# Nanobody design against a DUF6968 domain-containing protein

The target is a DUF6968 domain-containing protein from a Gammaproteobacteria bacterium.

Target sequence: MPTKFKDLTPELPHMDIVVAERALVAESPEGDRTPIQVRIGRPYKVAEKTWTCPLKLDGLGSVSDGLGTDSWSALTVAIGVARQQLKICVEKGARLLCRDDDSEIELDDLFPQF

Starting nanobody, numbered sequentially like the target: QVQLVESGGGLVQAGGSLRLSCAASGFTIEGSYLHWYRQAPGKEREWVAAINNDGSEIHYADSVKGRFTISRDNAKNTVYLQMNSLKPEDTAVYYCNVLKPLNPYLAQNYWGQGTQVTVSS

Backbone model:
């Protein structure tokens, strides 16, 4: 019983529109520096009750899109995936630095909890 | 090792037909959401057609409805776009896109490199 009305018209292709991004450096305990770019794209509908939110994590390997039943859910999953991948870096001993001034940033400052 | 390869593009007269194929290797398309997009020179990439993970939902952009047909063949690991009654405004590079769910929260998103379709008047 699929609907053919505008429910499935994707807004834009994967990652053509970036809605949020952050530039970081992961510095290992040995001093090795890895540039990281986090990019979150505009969520878009791929099927009835299925949305995807593009996510790209340059410097952290391959990534997956966030999935959800609406744009909100897909976006929040993508943010959570980004947090989880950065958390893994910190658990391996890396310091996260702001790329523009090398100031250290904590994971909870990047992903505030209220 | 993972690839999507589009083929079947070319030059065709207005009113003609083409069939695009997109073959996946290194992963299976079964259970994936499949799309065709296109991009004309100087324009934004636009969505053309979609078929969902089990084939029960098929959708088209208004500009191609009634002329284009998306289909999938899971056994050949291939998605198709049958394009009939082609118009010069259908001229574009056509991209296939596969969104493969890994679990309820995550999917891999694969893009092909595109195939050129040129419709002459």
């Amino acid at each position: 019983m699929p609907t053919k009305f505008k429910d499935l018209t994707p807004e834009l292709p994967h990652m053509d529109i970036v809605v949020a991004e952050r530039a970081l450096v992961a510095e290992s305990p040995e001093g090795d520096r890895t540039p990281i770019q986090v990019r979150i794209g505009r969520p878009y509908k791929v099927a009835e009750k299925t949305w995807t939110c593009p996510l790209k994590l340059d410097g952290l390997g391959s990534v997956s899109d966030g999935l959800g039943t609406d744009s909100w859910s897909a976006l929040t999953v993508a943010i959570g995936v980004a947090r989880q991948q950065l958390k893994i870096c910190v658990e391996k001993g890396a310091r996260l630095l702001c790329r523009d001034d090398d100031s250290e940033i904590e994971l909870d400052d990047l992903f505030p909890q209220f | 090792q993972v690839q999507l390869v589009e083929s079947g593009g070319g030059l065709v007269q207005a009113g003609g037909s083409l069939r695009l194929s997109c073959a996946a290797s290194g992963f299976t398309i079964e259970g994936s959401y499949l799309h065709w997009y296109r991009q004309a020179p100087g324009k934004e990439r636009e969505w053309v057609a979609a078929i969902n993970n089990d084939g029960s939902e098929i959708h088209y952009a208004d500009s191609v409805k009634g002329r284009f047909t998306i289909s999938r063949d899971n056994a050949k690991n291939t998605v198709y776009l049958q394009m009939n009654s082609l118009k010069p405004e259908d001229t574009a590079v056509y991209y296939c896109n596969v969104l493969k769910p890994l679990n309820p929260y995550l999917a891999q998103n694969y893009w092909g490199q595109g195939t050129q379709v040129t419709v002459s008047s």

All structures and binding changes described here are computed predictions, not measurements.

## 1. L106F

L106F renders the binder less potent at binding the target in the prediction. In the starting design, the first incumbent, L106 in CDR3 rests against target S64, while the mutant cannot be placed reliably. Phenylalanine keeps the hydrophobic character, so its larger, rigid ring may be the problem.

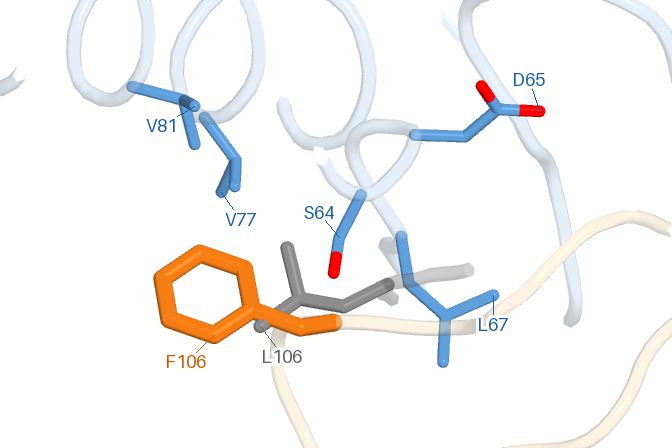
L106F near target S64, D65 and L67, with the old side chain gray, the new one orange and target residues blue. Each close-up shows one of several predicted models, with close polar atoms joined by dashes; the text counts only contacts that most of the models share.

## 2. A107N

Relative to the incumbent, A107N greatly weakens the predicted association. A107 in CDR3 forms a main-chain hydrogen bond with target D65, and its methyl group meets target L67. The mutant's binding mode is uncertain, but a larger, polar side chain plausibly disturbs this close backbone pairing.

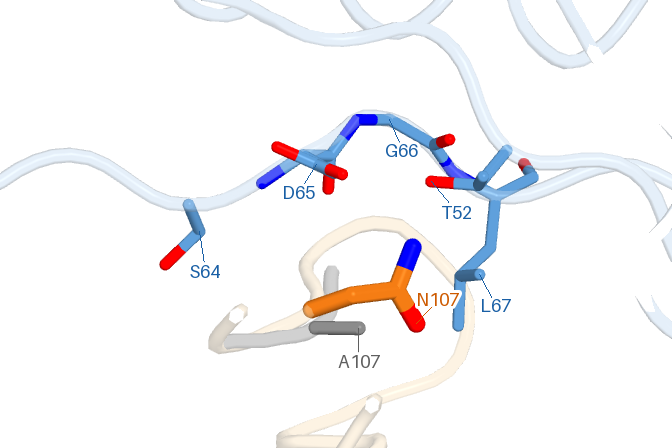
A107N overlaid on the incumbent's pose, near target D65, G66 and L67.

## 3. L106Q

As a result of L106Q, much predicted affinity is lost. Leucine's contact with target S64 gives way to a poorly defined complex. Although glutamine could in principle hydrogen-bond to serine, the result suggests that a compact aliphatic group suits this spot better.

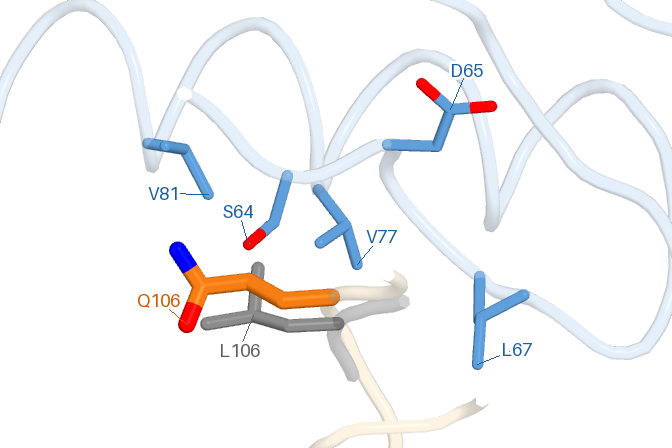
L106Q overlaid on the incumbent's pose, near target S64, D65 and L67.

## 4. Y33R

Y33R leaves the binder far less potent in the model. The CDR1 tyrosine lies against target A47 and T50, and no dependable pose emerges with arginine. A flexible, charged chain is probably a poor substitute for a flat ring over these small, uncharged residues.

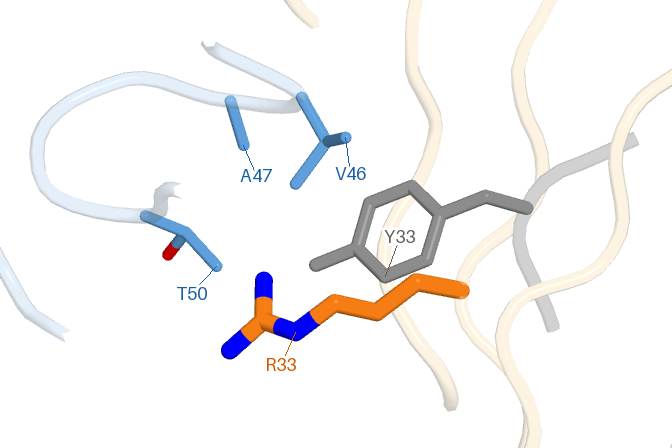
Y33R beside target V46, A47 and T50.

## 5. L99S and L106G

Compared with the incumbent, L99S and L106G together sharply weaken the modelled association. In CDR3, L99 covers target V46 and T52, and L106 meets target S64. The mutant has no settled placement. Both substitutions remove hydrophobic surface, and glycine may loosen the loop, but their effects cannot be separated.

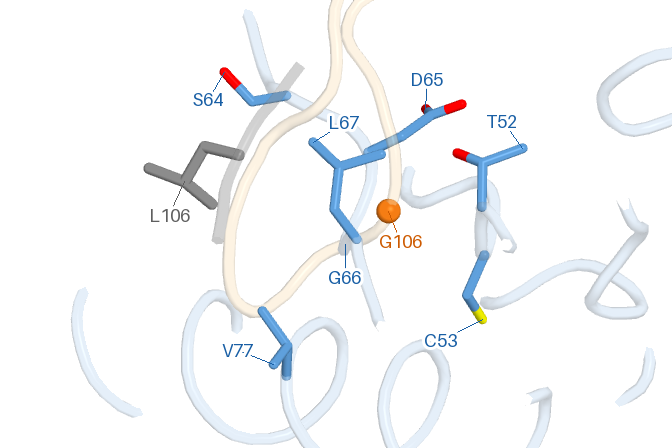
L106G overlaid on the incumbent's pose, near target S64, D65 and L67.

## 6. A107Y

With A107Y, expected affinity falls steeply. Alanine fits beside target L67 while its backbone pairs with target D65, whereas tyrosine yields no trustworthy complex. Since asparagine also fares badly here, limited room is the simplest inference.

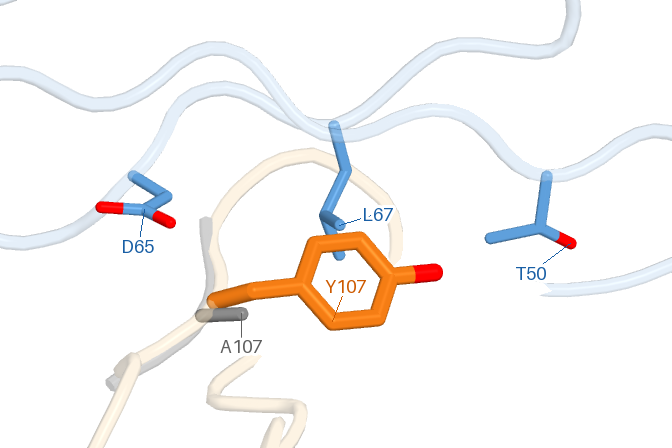
A107Y overlaid on the incumbent's pose, near target T50, D65 and L67.

## 7. E57D

E57D makes the binder more potent in the prediction, and this mutant becomes the incumbent. E57 in CDR2 hydrogen-bonds to the backbone of target E48, which the shorter aspartate only grazes. Meanwhile, binder Y33 gains a hydrogen bond to target T50. That bond may help, as may drawing a negative charge back from the acidic E48.

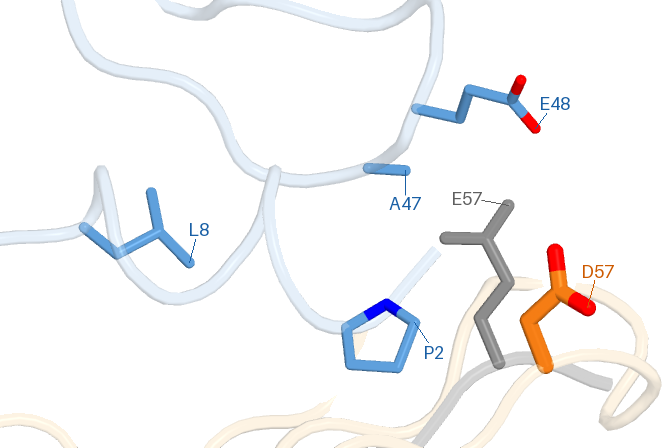
E57D near target A47 and E48.

## 8. N109S

Against the new incumbent, N109S weakens the computed association. N109 in CDR3 sits against target H14 and hydrogen-bonds to target Y44 and D65. Serine only brushes H14 and D65, apparently too short to bridge the site. The binder also shifts, and its W47, A50 and H59 lose contact with target F5.

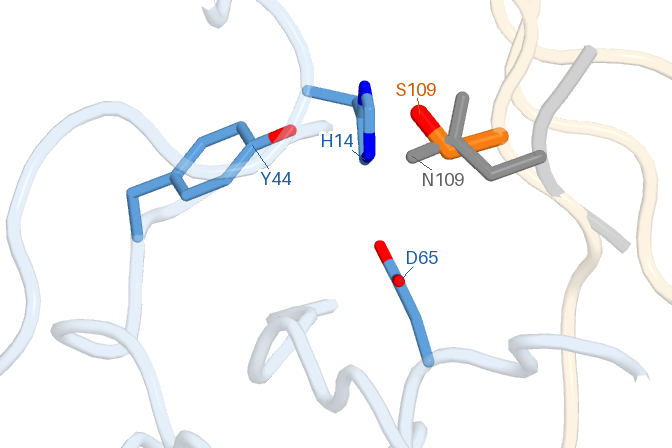
N109S among target H14, Y44 and D65.

## 9. Y33V

Y33V brings a large loss of predicted affinity. The incumbent's tyrosine spans target V46, A47 and T50 and hydrogen-bonds to T50, while valine keeps only a faint contact with V46. The pose moves: binder N109 settles closer against target D65, but binder R45 leaves target L12, and binder W47 and A50 leave target F5. Hydrophobicity without the ring's reach seems insufficient.

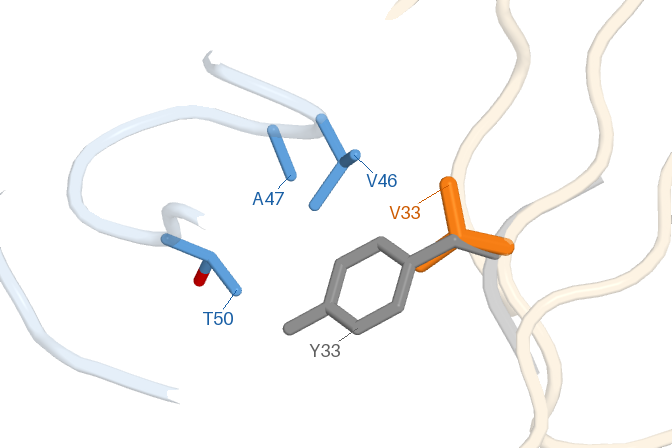
Y33V beside target V46, A47 and T50.

## 10. N109Q

N109Q is predicted to render the binder much less potent. Asparagine links target H14, Y44 and D65, but the glutamine mutant has no reliable pose. The amide is retained, so the extra methylene probably carries it out of hydrogen-bonding position.

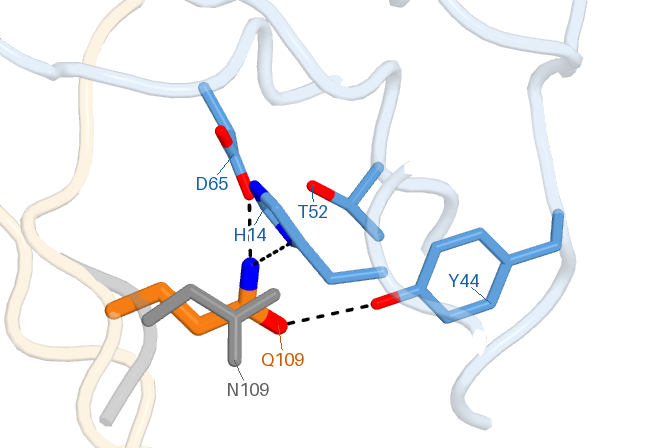
N109Q among target H14, Y44 and D65.

## 11. L106F and Q108T

Relative to the incumbent, L106F with Q108T greatly weakens the predicted association. Both CDR3 positions address target S64, L106 by packing and Q108 by a hydrogen bond, and the mutant's placement is unresolved. Threonine may be too short for that bond, but L106F is unfavorable alone in mutant 1, so the cost of Q108T is unknown.

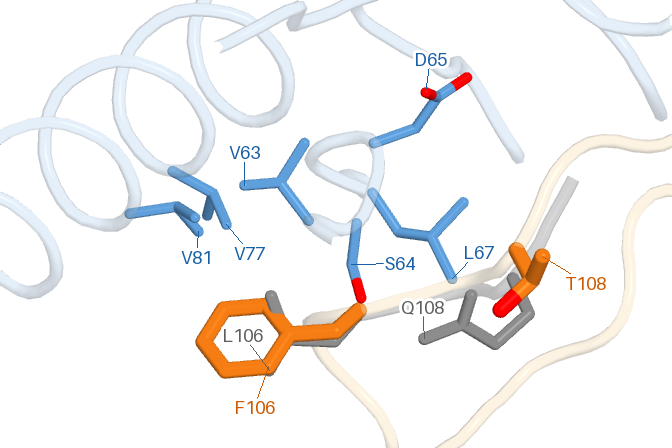
L106F and Q108T near target V63, S64 and D65.

## 12. P101L

As a result of P101L, modelled affinity drops sharply. P101 in CDR3 leans against target L67, and the leucine mutant finds no convincing pose. Leucine could offer a similar nonpolar contact, which suggests that proline's compact shape or its restraint of the loop matters.

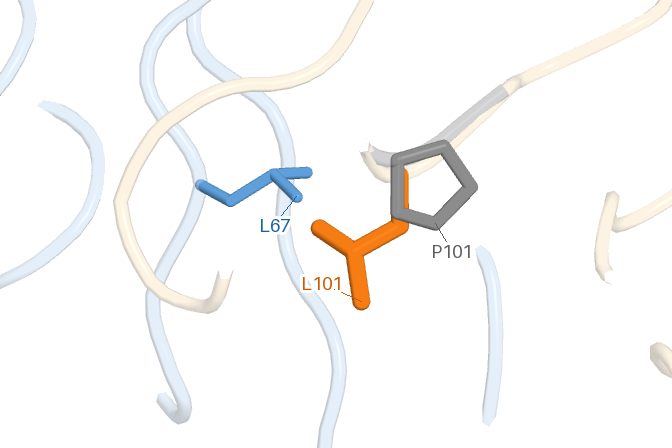
P101L overlaid on the incumbent's pose, beside target L67.

## 13. H59F and L102N

H59F and L102N together render the binder far less potent in the model. H59 in CDR2 contacts target P2 and F5, while L102 in CDR3 only skims target S64. The mutant's binding mode is unclear, and these contacts do not explain the size of the loss or show which substitution causes it.

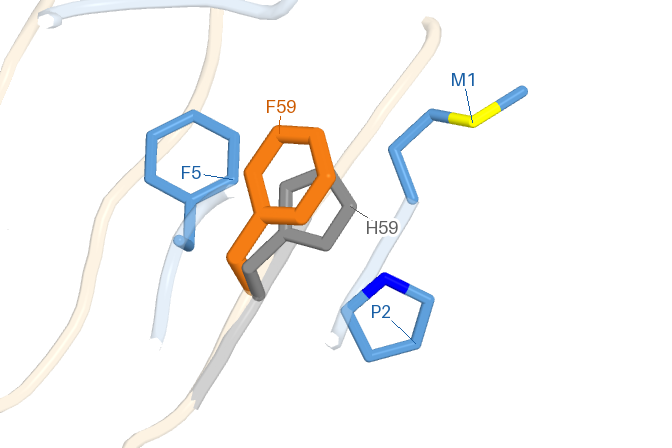
H59F overlaid on the incumbent's pose, near target M1, P2 and F5.

## 14. L106F

Relative to the incumbent, which carries D57, L106F strongly weakens the computed association. Leucine again contacts target S64, and phenylalanine again leaves the complex ill defined. Seeing this in both backgrounds supports the inference that the site suits an aromatic ring poorly.

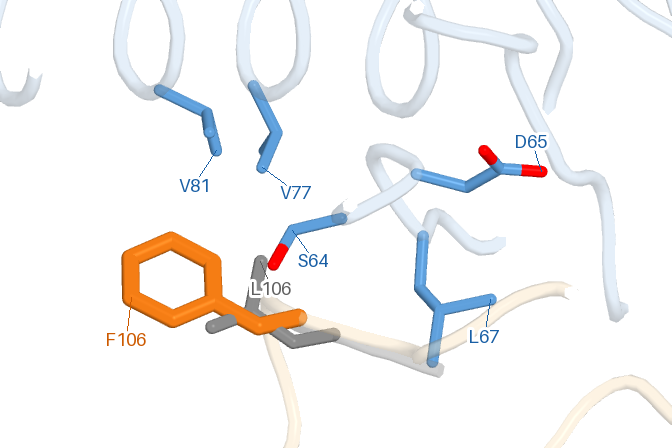
L106F near target S64, D65 and L67.

## 15. L99Y and L106V

With L99Y and L106V, predicted affinity is gained, and both substitutions enter the incumbent. Y99 keeps leucine's contacts with target V46 and T52, extends to target L67 and hydrogen-bonds to T52. The smaller V106 still meets target S64. Some packing disappears elsewhere: binder Y33 with target T50, binder H35 with target V46, and binder A107 with target L67.

Tyrosine's ring and hydroxyl seem well matched to this mixed nonpolar and polar patch, but neither substitution is tested alone, so the gain belongs to the pair.

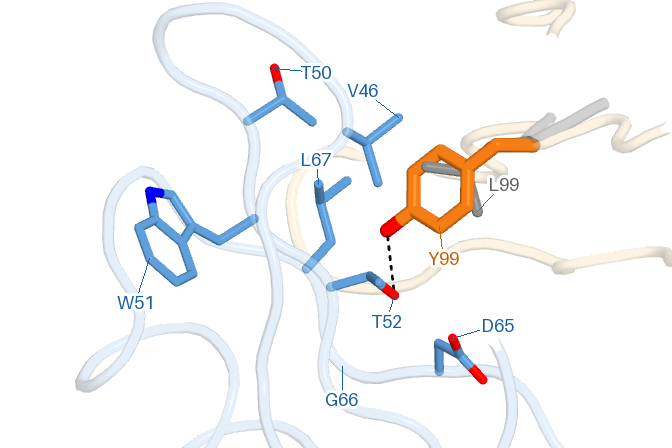
L99Y near target V46, T52 and L67.

## 16. D57N

D57N renders the binder more potent in the prediction and is carried forward. Neither aspartate nor asparagine holds a persistent target contact at this CDR2 position. The changes appear in the framework and CDR3: binder R45 hydrogen-bonds to the backbone of target P13, binder Y95 replaces Y37 against P13, and binder N109 gains packing with target H14. Binder W47 and H59 let go of target F5.

Removing a negative charge may help against this acidic target, though local contacts do not explain the gain.

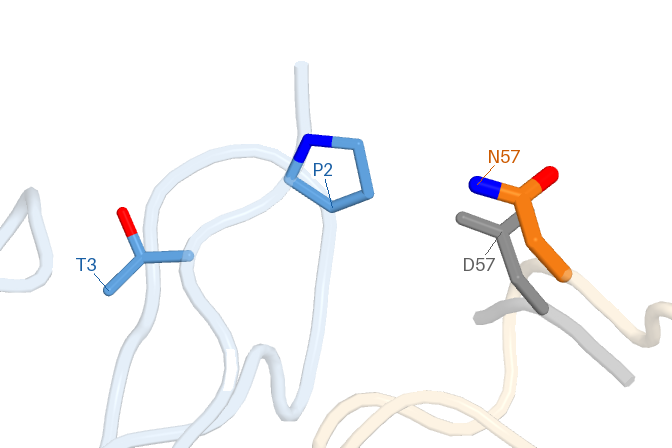
D57N near target P2 and T3.

## 17. Y105F and A107L

Compared with the incumbent, Y105F with A107L greatly weakens the modelled association. In CDR3, Y105 rests against target V77 and pairs its backbone with target L67, as A107 does with target D65. The mutant cannot be positioned with confidence. Crowding at 107 would agree with the earlier substitutions there, but losing the Y105 hydroxyl could also contribute.

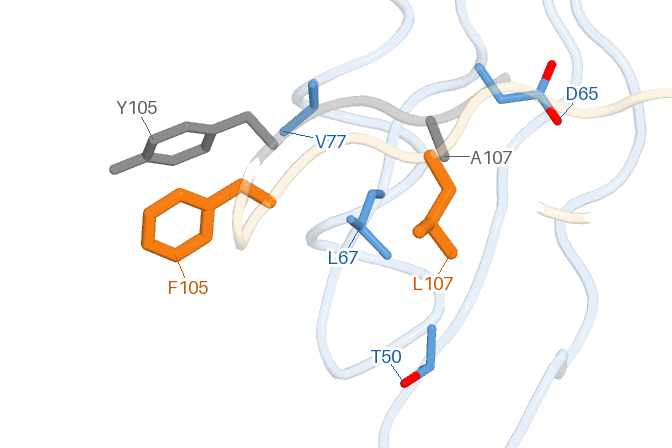
Y105F and A107L overlaid on the incumbent's pose, near target D65, L67 and V77.

## 18. N109T

N109T costs a great deal of expected affinity. The incumbent's N109 nestles against target H14 and D65 and hydrogen-bonds to target Y44 and D65, while threonine gives no dependable pose. As with serine, a hydroxyl on a short side chain probably cannot replace the amide.

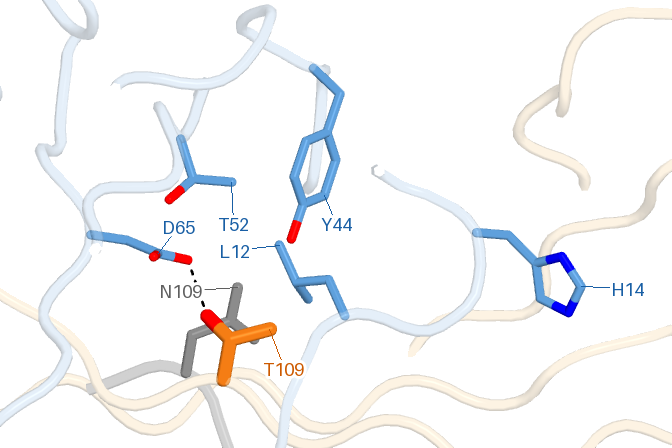
N109T among target H14, Y44 and D65.

## 19. N109Y

N109Y is predicted to leave the binder far less potent. Asparagine's network with target H14, Y44 and D65 gives way to an uncertain complex, and the ring is probably too large for the site. Shorter, longer and aromatic replacements all fare worse, pointing to a need for asparagine's particular geometry.

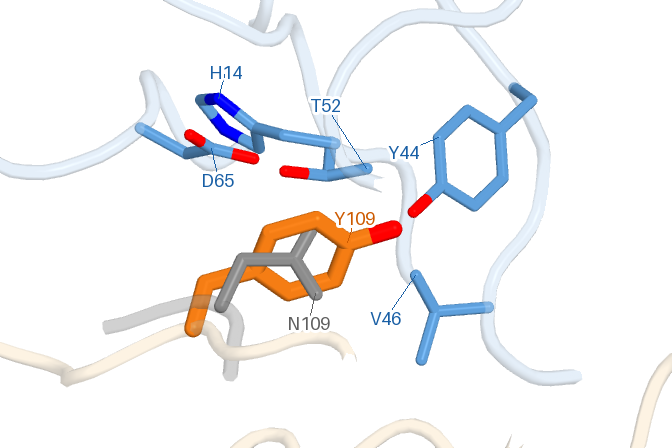
N109Y overlaid on the incumbent's pose, among target H14, Y44 and D65.

## Final design

The best design overall is mutant 16, which carries E57N (by way of aspartate), L99Y and L106V. Its predicted binding is far better than that of the starting design, and its interface is modelled with confidence.

Final sequence: QVQLVESGGGLVQAGGSLRLSCAASGFTIEGSYLHWYRQAPGKEREWVAAINNDGSNIHYADSVKGRFTISRDNAKNTVYLQMNSLKPEDTAVYYCNVYKPLNPYVAQNYWGQGTQVTVSS

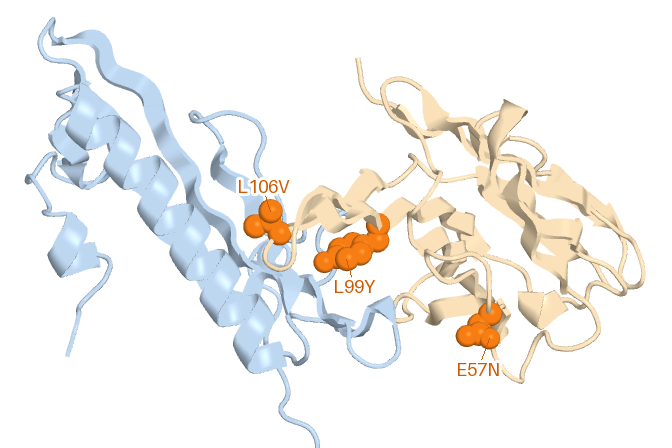
The final complex, with the target pale blue, the binder pale orange and side chains that differ from the start as orange spheres.

## What the target wants from a binder

The predictions favor a CDR3 that runs along the target strand around D65 to L67, held by main-chain hydrogen bonds from binder Y105 and A107. Position 107 does best as a small alanine, and 109 as an asparagine bridging target Y44 and D65 beside H14. Near target S64, the favored arrangement is a modest aliphatic residue at binder 106 and a hydrogen-bonding Q108, with P101 retained earlier in the loop.

The target patch around V46, A47 and T52 favors tyrosines at binder 33 and 99, the latter tested only alongside V106. Binder H35 adds a hydrogen bond to the backbone of target V46. Binder framework residues R45, Y95 and W111 gather around target P13, with W111 also reaching H14. At binder 57, neutral asparagine is preferred to either acid, even without a lasting contact.

The predictions argue against enlarging binder 107, placing phenylalanine or glutamine at 106, swapping the ring at 33 for arginine or valine, putting leucine at 101, and replacing N109, even with a close chemical relative.